# A minibinder against methylated-DNA--protein-cysteine methyltransferase

The starting design was a 66-residue minibinder that laid three helices against a largely helical patch of its target, the DNA repair protein methylated-DNA--protein-cysteine methyltransferase. All structures and binding outcomes here were predicted by computer, not measured.

Target sequence: MKSIFFYETSIGKIGIAEEGNAITNLYFHGEDVPEDAVVNETELLKEAGRQLQEYLAGERKEFDLPLSPVGTEFMQRVWDALCEIPYGETRCYQEIAQRIGNPKASRAVGLANNRNPIPIYIPCHRIIGKNGKLTGFRSGLGLKERLLELEEQHKDL

Starting binder: PSPKAIARAQAILAEMREALPPEDYREFIRILKNGNLEEDIQAIYDADDDDEPQDPRAFRRVLEEQ

In silico complex, binder last:
Amino acid sequence: MKSIFFYETSIGKIGIAEEGNAITNLYFHGEDVPEDAVVNETELLKEAGRQLQEYLAGERKEFDLPLSPVGTEFMQRVWDALCEIPYGETRCYQEIAQRIGNPKASRAVGLANNRNPIPIYIPCHRIIGKNGKLTGFRSGLGLKERLLELEEQHKDL
Amino acid sequence: PSPKAIARAQAILAEMREALPPEDYREFIRILKNGNLEEDIQAIYDADDDDEPQDPRAFRRVLEEQ
Repeated sequence: MKSIFFYETSIGKIGIAEEGNAITNLYFHGEDVPEDAVVNETELLKEAGRQLQEYLAGERKEFDLPLSPVGTEFMQRVWDALCEIPYGETRCYQEIAQRIGNPKASRAVGLANNRNPIPIYIPCHRIIGKNGKLTGFRSGLGLKERLLELEEQHKDL
Repeated sequence: PSPKAIARAQAILAEMREALPPEDYREFIRILKNGNLEEDIQAIYDADDDDEPQDPRAFRRVLEEQ
């Protein structure tokens, strides 16, 4: 049974879902949520919401939550590598491909990054283009830019 | 869509097929066929930092042949 709850944040109303005591999804404002999810603020979701608010306030740099994103083995390797990118830093797609031992797979990394089911907690916003070019983000480039600016402003505090 | 755009899309898919184990490649093709193709195509093109124009219609055509 998948449980979902919604939190009012500085970046809009955010849905967070869990199943089996691990976070499975984050939904940005206006995104469709699964019809079979039950609205139920579990203790895990309450903690996830608290950590999200702390992050958005610049008070938290790392998340301490069990995550269970659904995807292929390749996607899982990409998402794990994303989680290794330190707060306030960025990587390009080629760097992630190299990190996961598949240097020819930059484009597949791009697709896996776009299909990240738990953005922010898995920091897909920390990947950028090779020339520093801001690239696609599920909730739009404006939000990606805000998250990167937030991290840049707080990384030394 | 132009023959150049078709050839570009074919090359991209061939590159991904060579880079991935067959099971992962097949799942990516399934994902592309069943999702928001424009966003997925944009992510693929963005990942290689290529300034060439993107043609989602060419990509759709080539994908249907998979």

Binder helices 1 and 3 flanked the target's Arg107, while helix 2 covered its hydrophobic Phe74, Met75, Ala108 and Leu111. Helix 3 also reached the target's Asn114 and Arg115. Below, residues numbered above 66 belong to the target, and the rest to the binder. Each candidate was made from, and compared with, the best design so far, called the template.

## Helix 3 along Tyr93 and Asn114

The first candidate was Glu39→Lys + Ala47→Ile. Glu39 had grazed Asn114, and Ala47 had rested on Tyr93. The pair was predicted to be harmful. Ile47 added contacts with Ser106 and Arg107, but Asp40, Ile44 and Asp48 each lost an interaction, suggesting that its bulk disturbed the helix's seating.

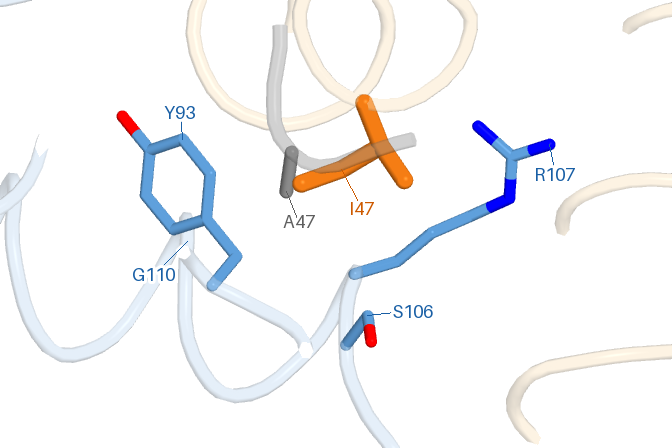
Ala47→Ile beside Tyr93, Ser106 and Arg107, with the old side chain gray, the new one orange and target residues blue. Each close-up shows one of several predicted models, with close polar atoms joined by dashes; the text counts only contacts that most of the models share.

Glu39→Arg reversed the charge beside Asn114 and was predicted to be harmless, though no improvement. Arg39 only brushed Asn114 and Arg138, probably too lightly to matter, and was not kept.

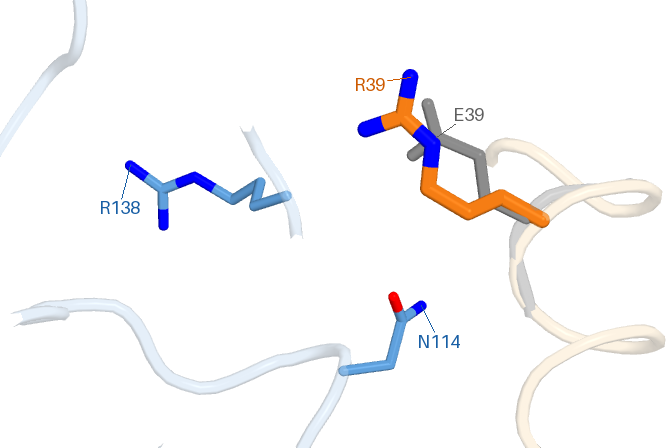
Glu39→Arg near target Asn114 and Arg138.

Asp40→Glu lengthened a side chain that touched Leu111, hydrogen-bonded to Asn114 and formed a salt bridge with Arg115. The prediction was harmful. All these interactions survived, so the contacts did not explain the loss.

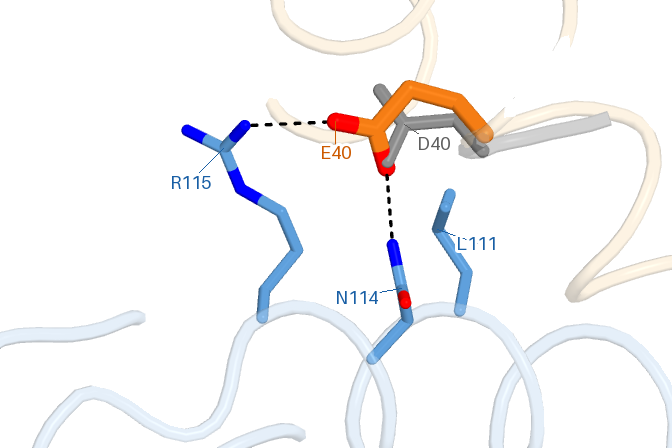
Asp40→Glu with target Leu111, Asn114 and Arg115.

## The hydrophobic patch and its borders

In Phe28→Tyr + Ile31→Tyr, the original phenylalanine lay across Phe74, Met75, Ala108 and Leu111, and the isoleucine against Met75 and Arg115. This candidate was predicted to be very harmful. Both tyrosines retained those partners, and Tyr28 hydrogen-bonded to the Ala108 backbone, but Ile44 left Leu111. Two enlarged neighbors may have crowded the patch.

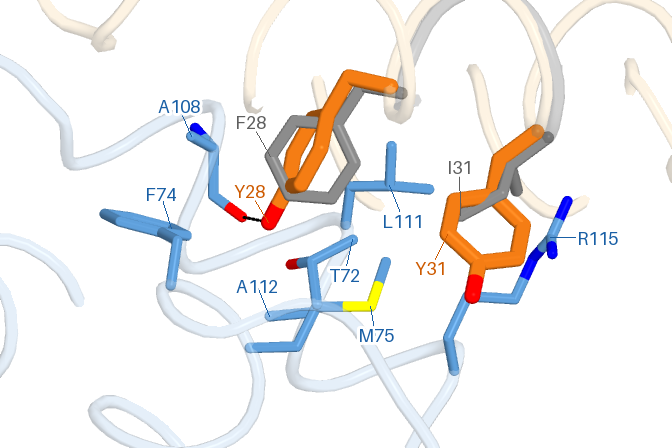
Phe28→Tyr + Ile31→Tyr against target Phe74, Met75, Ala108, Leu111 and Arg115.

Ile31→Met + Ala43→Arg replaced the same isoleucine and an alanine lying on Asn114. Together they were predicted to be harmful. Met31 preserved the old contacts and Arg43 reached Gly136, while Ile44 again left Leu111. An added positive charge may have suited this arginine-bearing surface poorly.

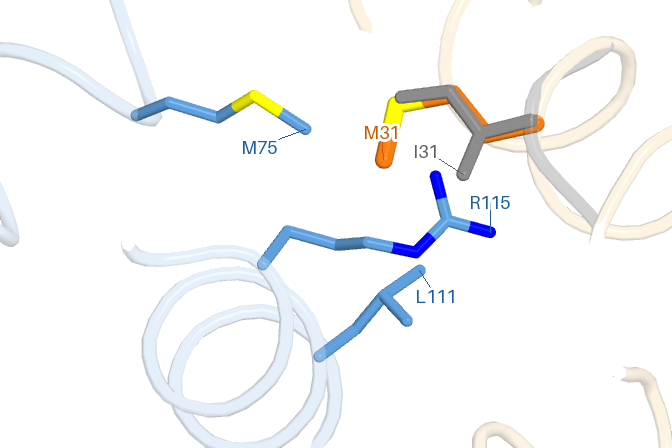
Ile31→Met with target Met75, Leu111 and Arg115.

Ile31→Met + Glu39→Leu + Ala47→Glu changed residues facing Met75 and Arg115, Asn114, and Tyr93, respectively. The predicted effect was harmful. Like Ile47, Glu47 extended to Ser106 and Arg107 while Asp48 lost its packing there, hinting that position 47 had little spare room.

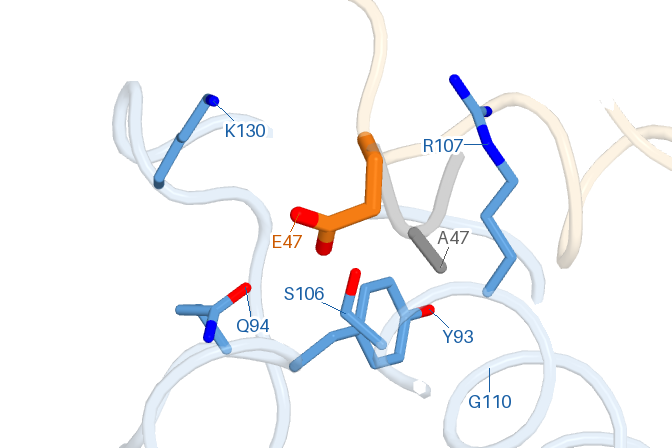
Ala47→Glu near target Tyr93, Ser106 and Arg107.

Next came Ala19→Val + Phe28→Tyr + Ala43→Ile. Ala19 had touched Lys104 and Ala105, Phe28 the hydrophobic patch, and Ala43 Asn114. The combination was predicted to be helpful and became the template. Val19 kept its partners, Tyr28 bonded to the Ala108 backbone, and Ile43 additionally covered Gly110. Asp50 gained a salt bridge with Arg107, although Asp40 and Asp46 lost hydrogen bonds. Fuller packing plausibly outweighed those losses, since a glycine leaves surface space for a larger partner to fill. No single mutation could be credited, but Tyr28 was evidently tolerable in this setting.

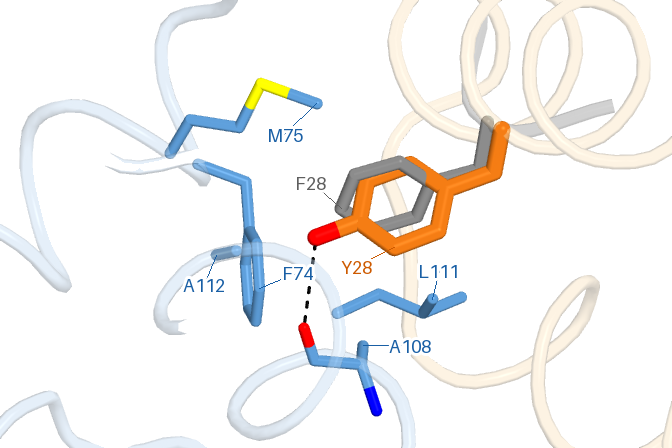
Phe28→Tyr among target Phe74, Met75, Ala108 and Leu111.

Asp24→Lys altered a residue that, in this template, sat against Thr72 and Phe74, hydrogen-bonding to the former and to the latter's backbone. It was predicted to be severely harmful, and the binder could no longer be placed reliably. A likely cause was that lysine cannot accept hydrogen bonds as a compact carboxylate does.

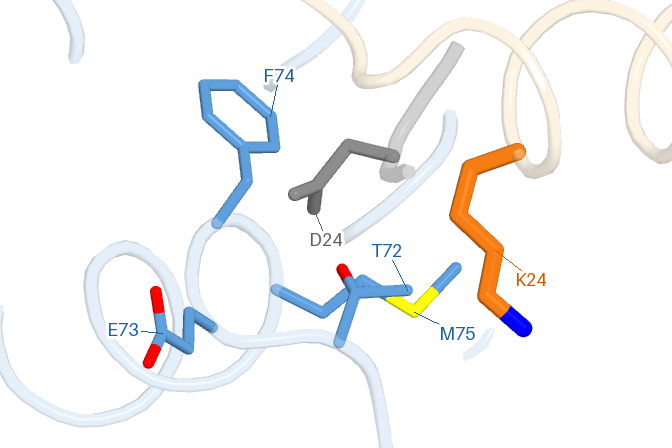
Asp24→Lys near target Thr72, Glu73 and Phe74.

## Around Arg107 and out to Thr72

Ile12→Lys + Asp46→Ile + Asp49→Ser involved residues lying on Arg107, on Thr135, and loosely beside Gly129 and Lys130, respectively. The prediction was strongly harmful. Ile46 reached Lys133 and Ser49 still skimmed Lys130, while Lys12 put a positive charge beside Arg107, which lost its salt bridge to Asp50. Adding a base and removing two acids probably worsened the match to a positive surface.

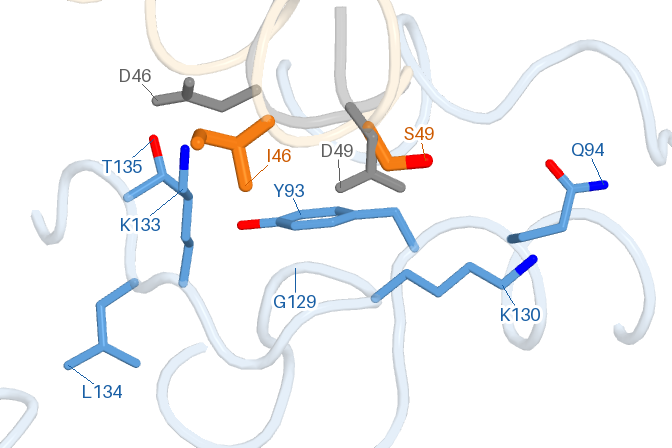
Asp46→Ile + Asp49→Ser near target Lys130, Lys133 and Thr135.

Met16→Ala + Leu32→Phe + Ile44→Asn exchanged hydrophobic residues that touched Ala108, Leu111 and Arg107, respectively. This set was predicted to be very harmful. Asn44 stayed on Arg107, but neither Ala16 nor Phe32 held a steady contact, and Tyr28 lost Phe74, Met75 and its hydrogen bond. The changes in size and polarity seemed to unsettle the central packing.

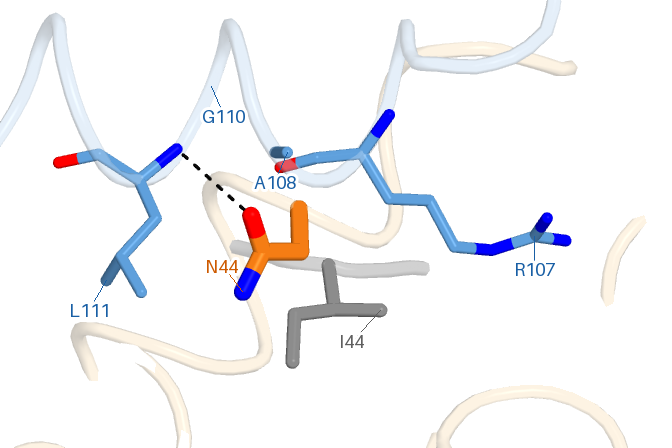
Ile44→Asn beside target Arg107, Ala108 and Leu111.

Asp50→Asn neutralized the loop residue paired with Arg107, with a harmful predicted effect. Asn50 made no lasting contact, and Met16 slipped off Ala108. Because asparagine and aspartate are close in shape, the missing charge was the likely cause.

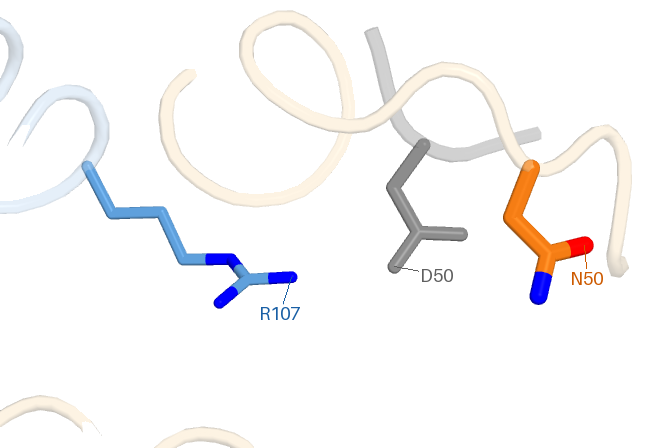
Asp50→Asn near target Arg107.

Ile12→Phe put a ring in place of a branched side chain lying against Arg107. It was predicted to be harmful. Phe12 still touched Arg107, leaving no clear explanation in the contacts.

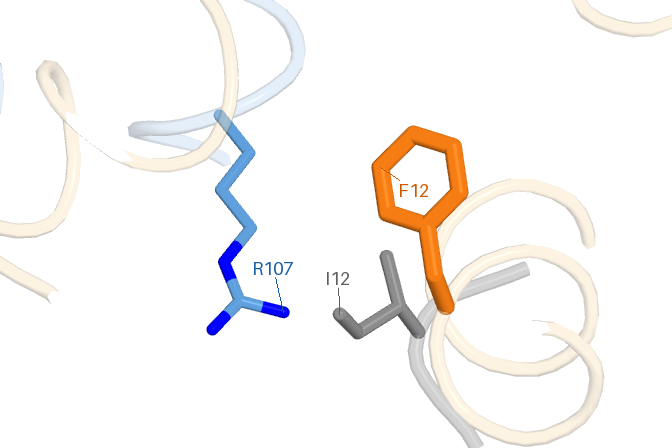
Ile12→Phe beside target Arg107.

Glu27→Asp shortened an acid resting on Thr72. Conservative as it looked, the mutation was predicted to be highly harmful. Asp27 still met Thr72, so the contacts did not account for it; aspartate's lower preference for helices may have contributed.

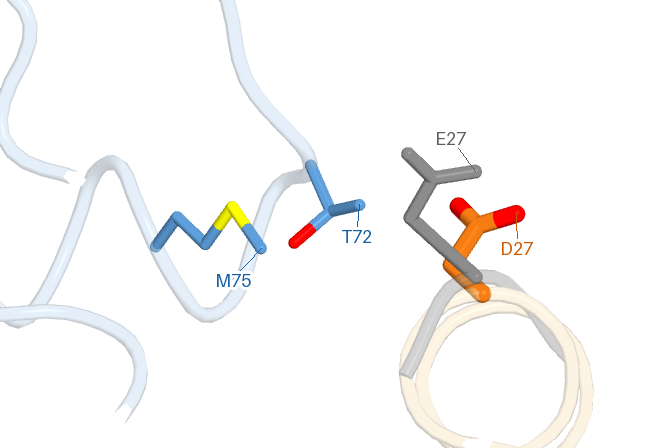
Glu27→Asp with target Thr72 and Met75.

Met16→Leu changed a helix 1 residue that leaned on Ala108. Predicted to be helpful, it joined the template. Leu16 touched both Ala108 and Arg107, and Asp50 now packed against Arg107 as well. The branched, less flexible leucine may have supported that arginine better.

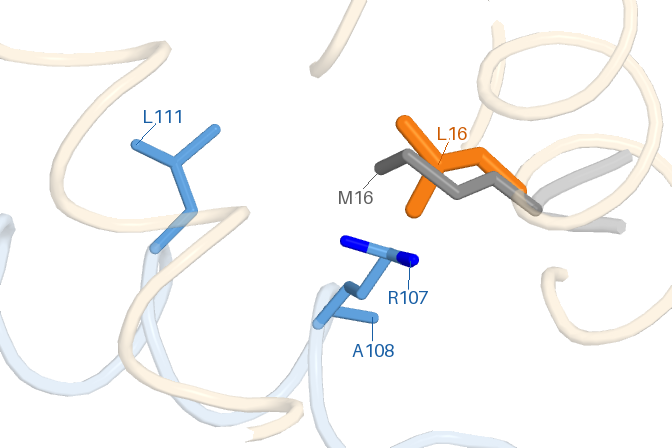
Met16→Leu with target Arg107, Ala108 and Leu111.

## The acidic residues of helix 3

Glu39→Tyr replaced a residue with no steady target contact in this template. The predicted result was harmful, even though Tyr39 hydrogen-bonded to the Phe137 backbone and Ile31 gained contact with Arg115. These gains did not explain the outcome, though exposed hydrogen bonds often add little because they compete with water.

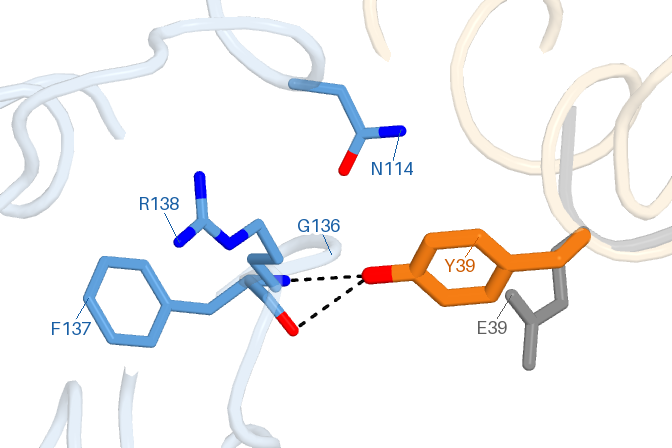
Glu39→Tyr near target Asn114, Phe137 and Arg138.

In Asn36→Asp + Asp40→Tyr + Asp48→Glu, Asn36 had no stable partner, Asp40 touched Leu111 and paired with Arg115, and Asp48 paired with Arg107. The candidate was predicted to be harmless but no better, so the template stayed. Asp36 remained free, Tyr40 kept Leu111 and hydrogen-bonded to Arg115, and Glu48 lay against Ser106 and Arg107. The new contacts may have offset the lost salt bridges.

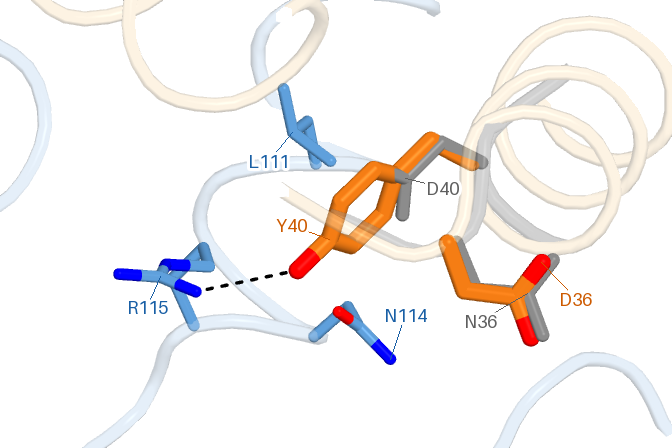
Asn36→Asp + Asp40→Tyr with target Leu111, Asn114 and Arg115.

Asp40→Tyr alone removed the same salt bridge with Arg115. It too was predicted to be harmless, brought no gain and was not kept. Tyr40 again touched Leu111 and hydrogen-bonded to Arg115, suggesting that a negative charge was not essential here.

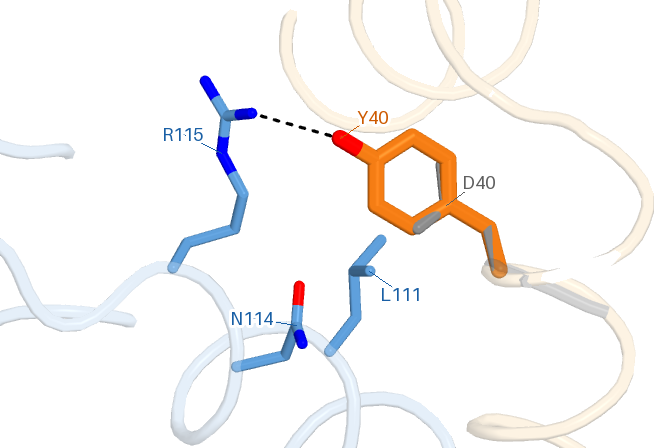
Asp40→Tyr beside target Leu111, Asn114 and Arg115.

Leu32→Arg + Asp40→Glu + Asp46→Glu changed two residues on Leu111 and an acid that touched Thr135 and paired with Lys133. The prediction was strongly harmful. Arg32 scarcely reached Leu111, Glu40 kept only its salt bridge, and Glu46 lost Lys133. Asp24 and Tyr28 also parted from Phe74. A charge in the hydrophobic patch was a plausible cause, although Asp40→Glu had already scored poorly alone.

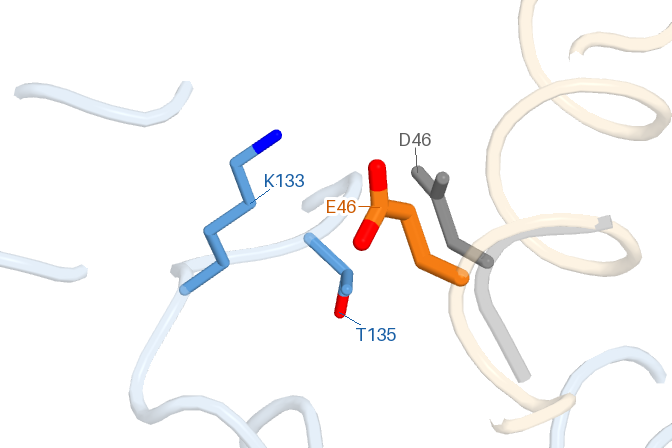
Asp46→Glu near target Lys133 and Thr135.

Ile44→Leu + Asp48→Ala altered two residues lying against Arg107, the first with a backbone hydrogen bond and the second with a salt bridge. The pair was predicted to be helpful and was adopted. Leu44 preserved its position's contacts, while Ala48 kept the packing without the salt bridge. The contacts alone did not explain the gain. Both new residues favor helices more than the old ones, and Glu15 and Asp50 may have given Arg107 enough countercharge.

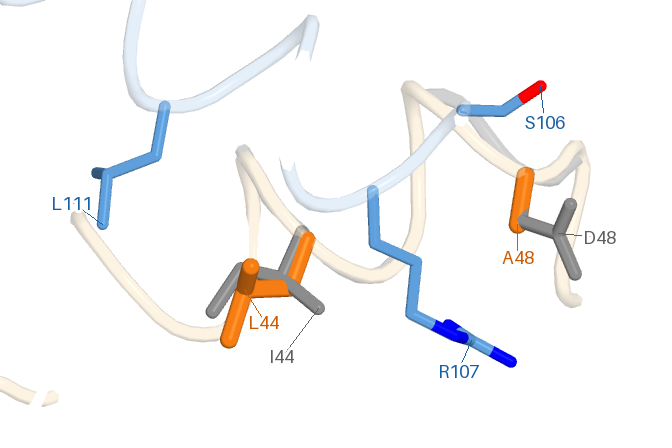
Ile44→Leu + Asp48→Ala with target Ser106, Arg107 and Leu111.

## The whole interface

The best design carried Met16→Leu + Ala19→Val + Phe28→Tyr + Ala43→Ile + Ile44→Leu + Asp48→Ala. Its predicted binding was far better than that of the starting design, and its interface was modelled with confidence.

Final binder: PSPKAIARAQAILAELREVLPPEDYREYIRILKNGNLEEDIQILYDAADDDEPQDPRAFRRVLEEQ

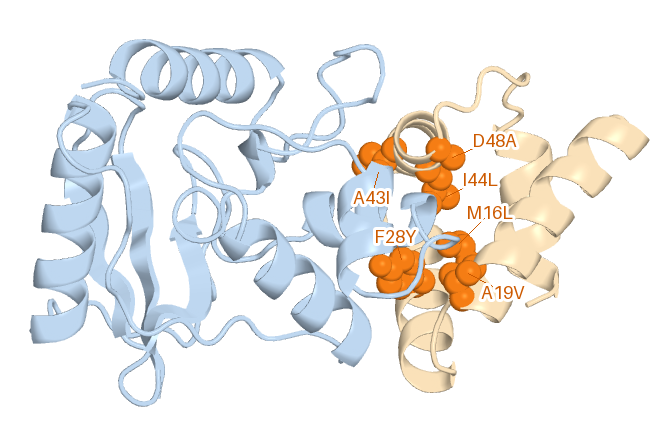
The final complex, with the target pale blue, the binder pale orange and side chains that differ from the start as orange spheres.

The predictions favored a closely fitted hydrophobic center. Binder Leu16, Leu20, Tyr28, Ile31 and Leu32 covered the target's Phe74, Met75, Ala108 and Leu111, with Val19 and Ile43 extending the packing on either side. The target's Arg107 was best served by aliphatic side chains at binder positions 12, 16, 44 and 48, together with acids at 15 and 50. Near the target's Thr72, the predictions favored aspartate at 24 and glutamate at 27. Position 40 accepted aspartate or tyrosine as a partner for Arg115, but did worse with glutamate.

They argued against lysine at 24, a neutral amide at 50, and aromatic rings at 12 or 39. Less directly, because the mutations came in groups, they also disfavored positive charge at 12, 32 or 43, extra bulk at 31 or 47, and trimming the hydrophobic center. Overall, they favored side chains that fitted without displacing their neighbors over those that simply added contacts.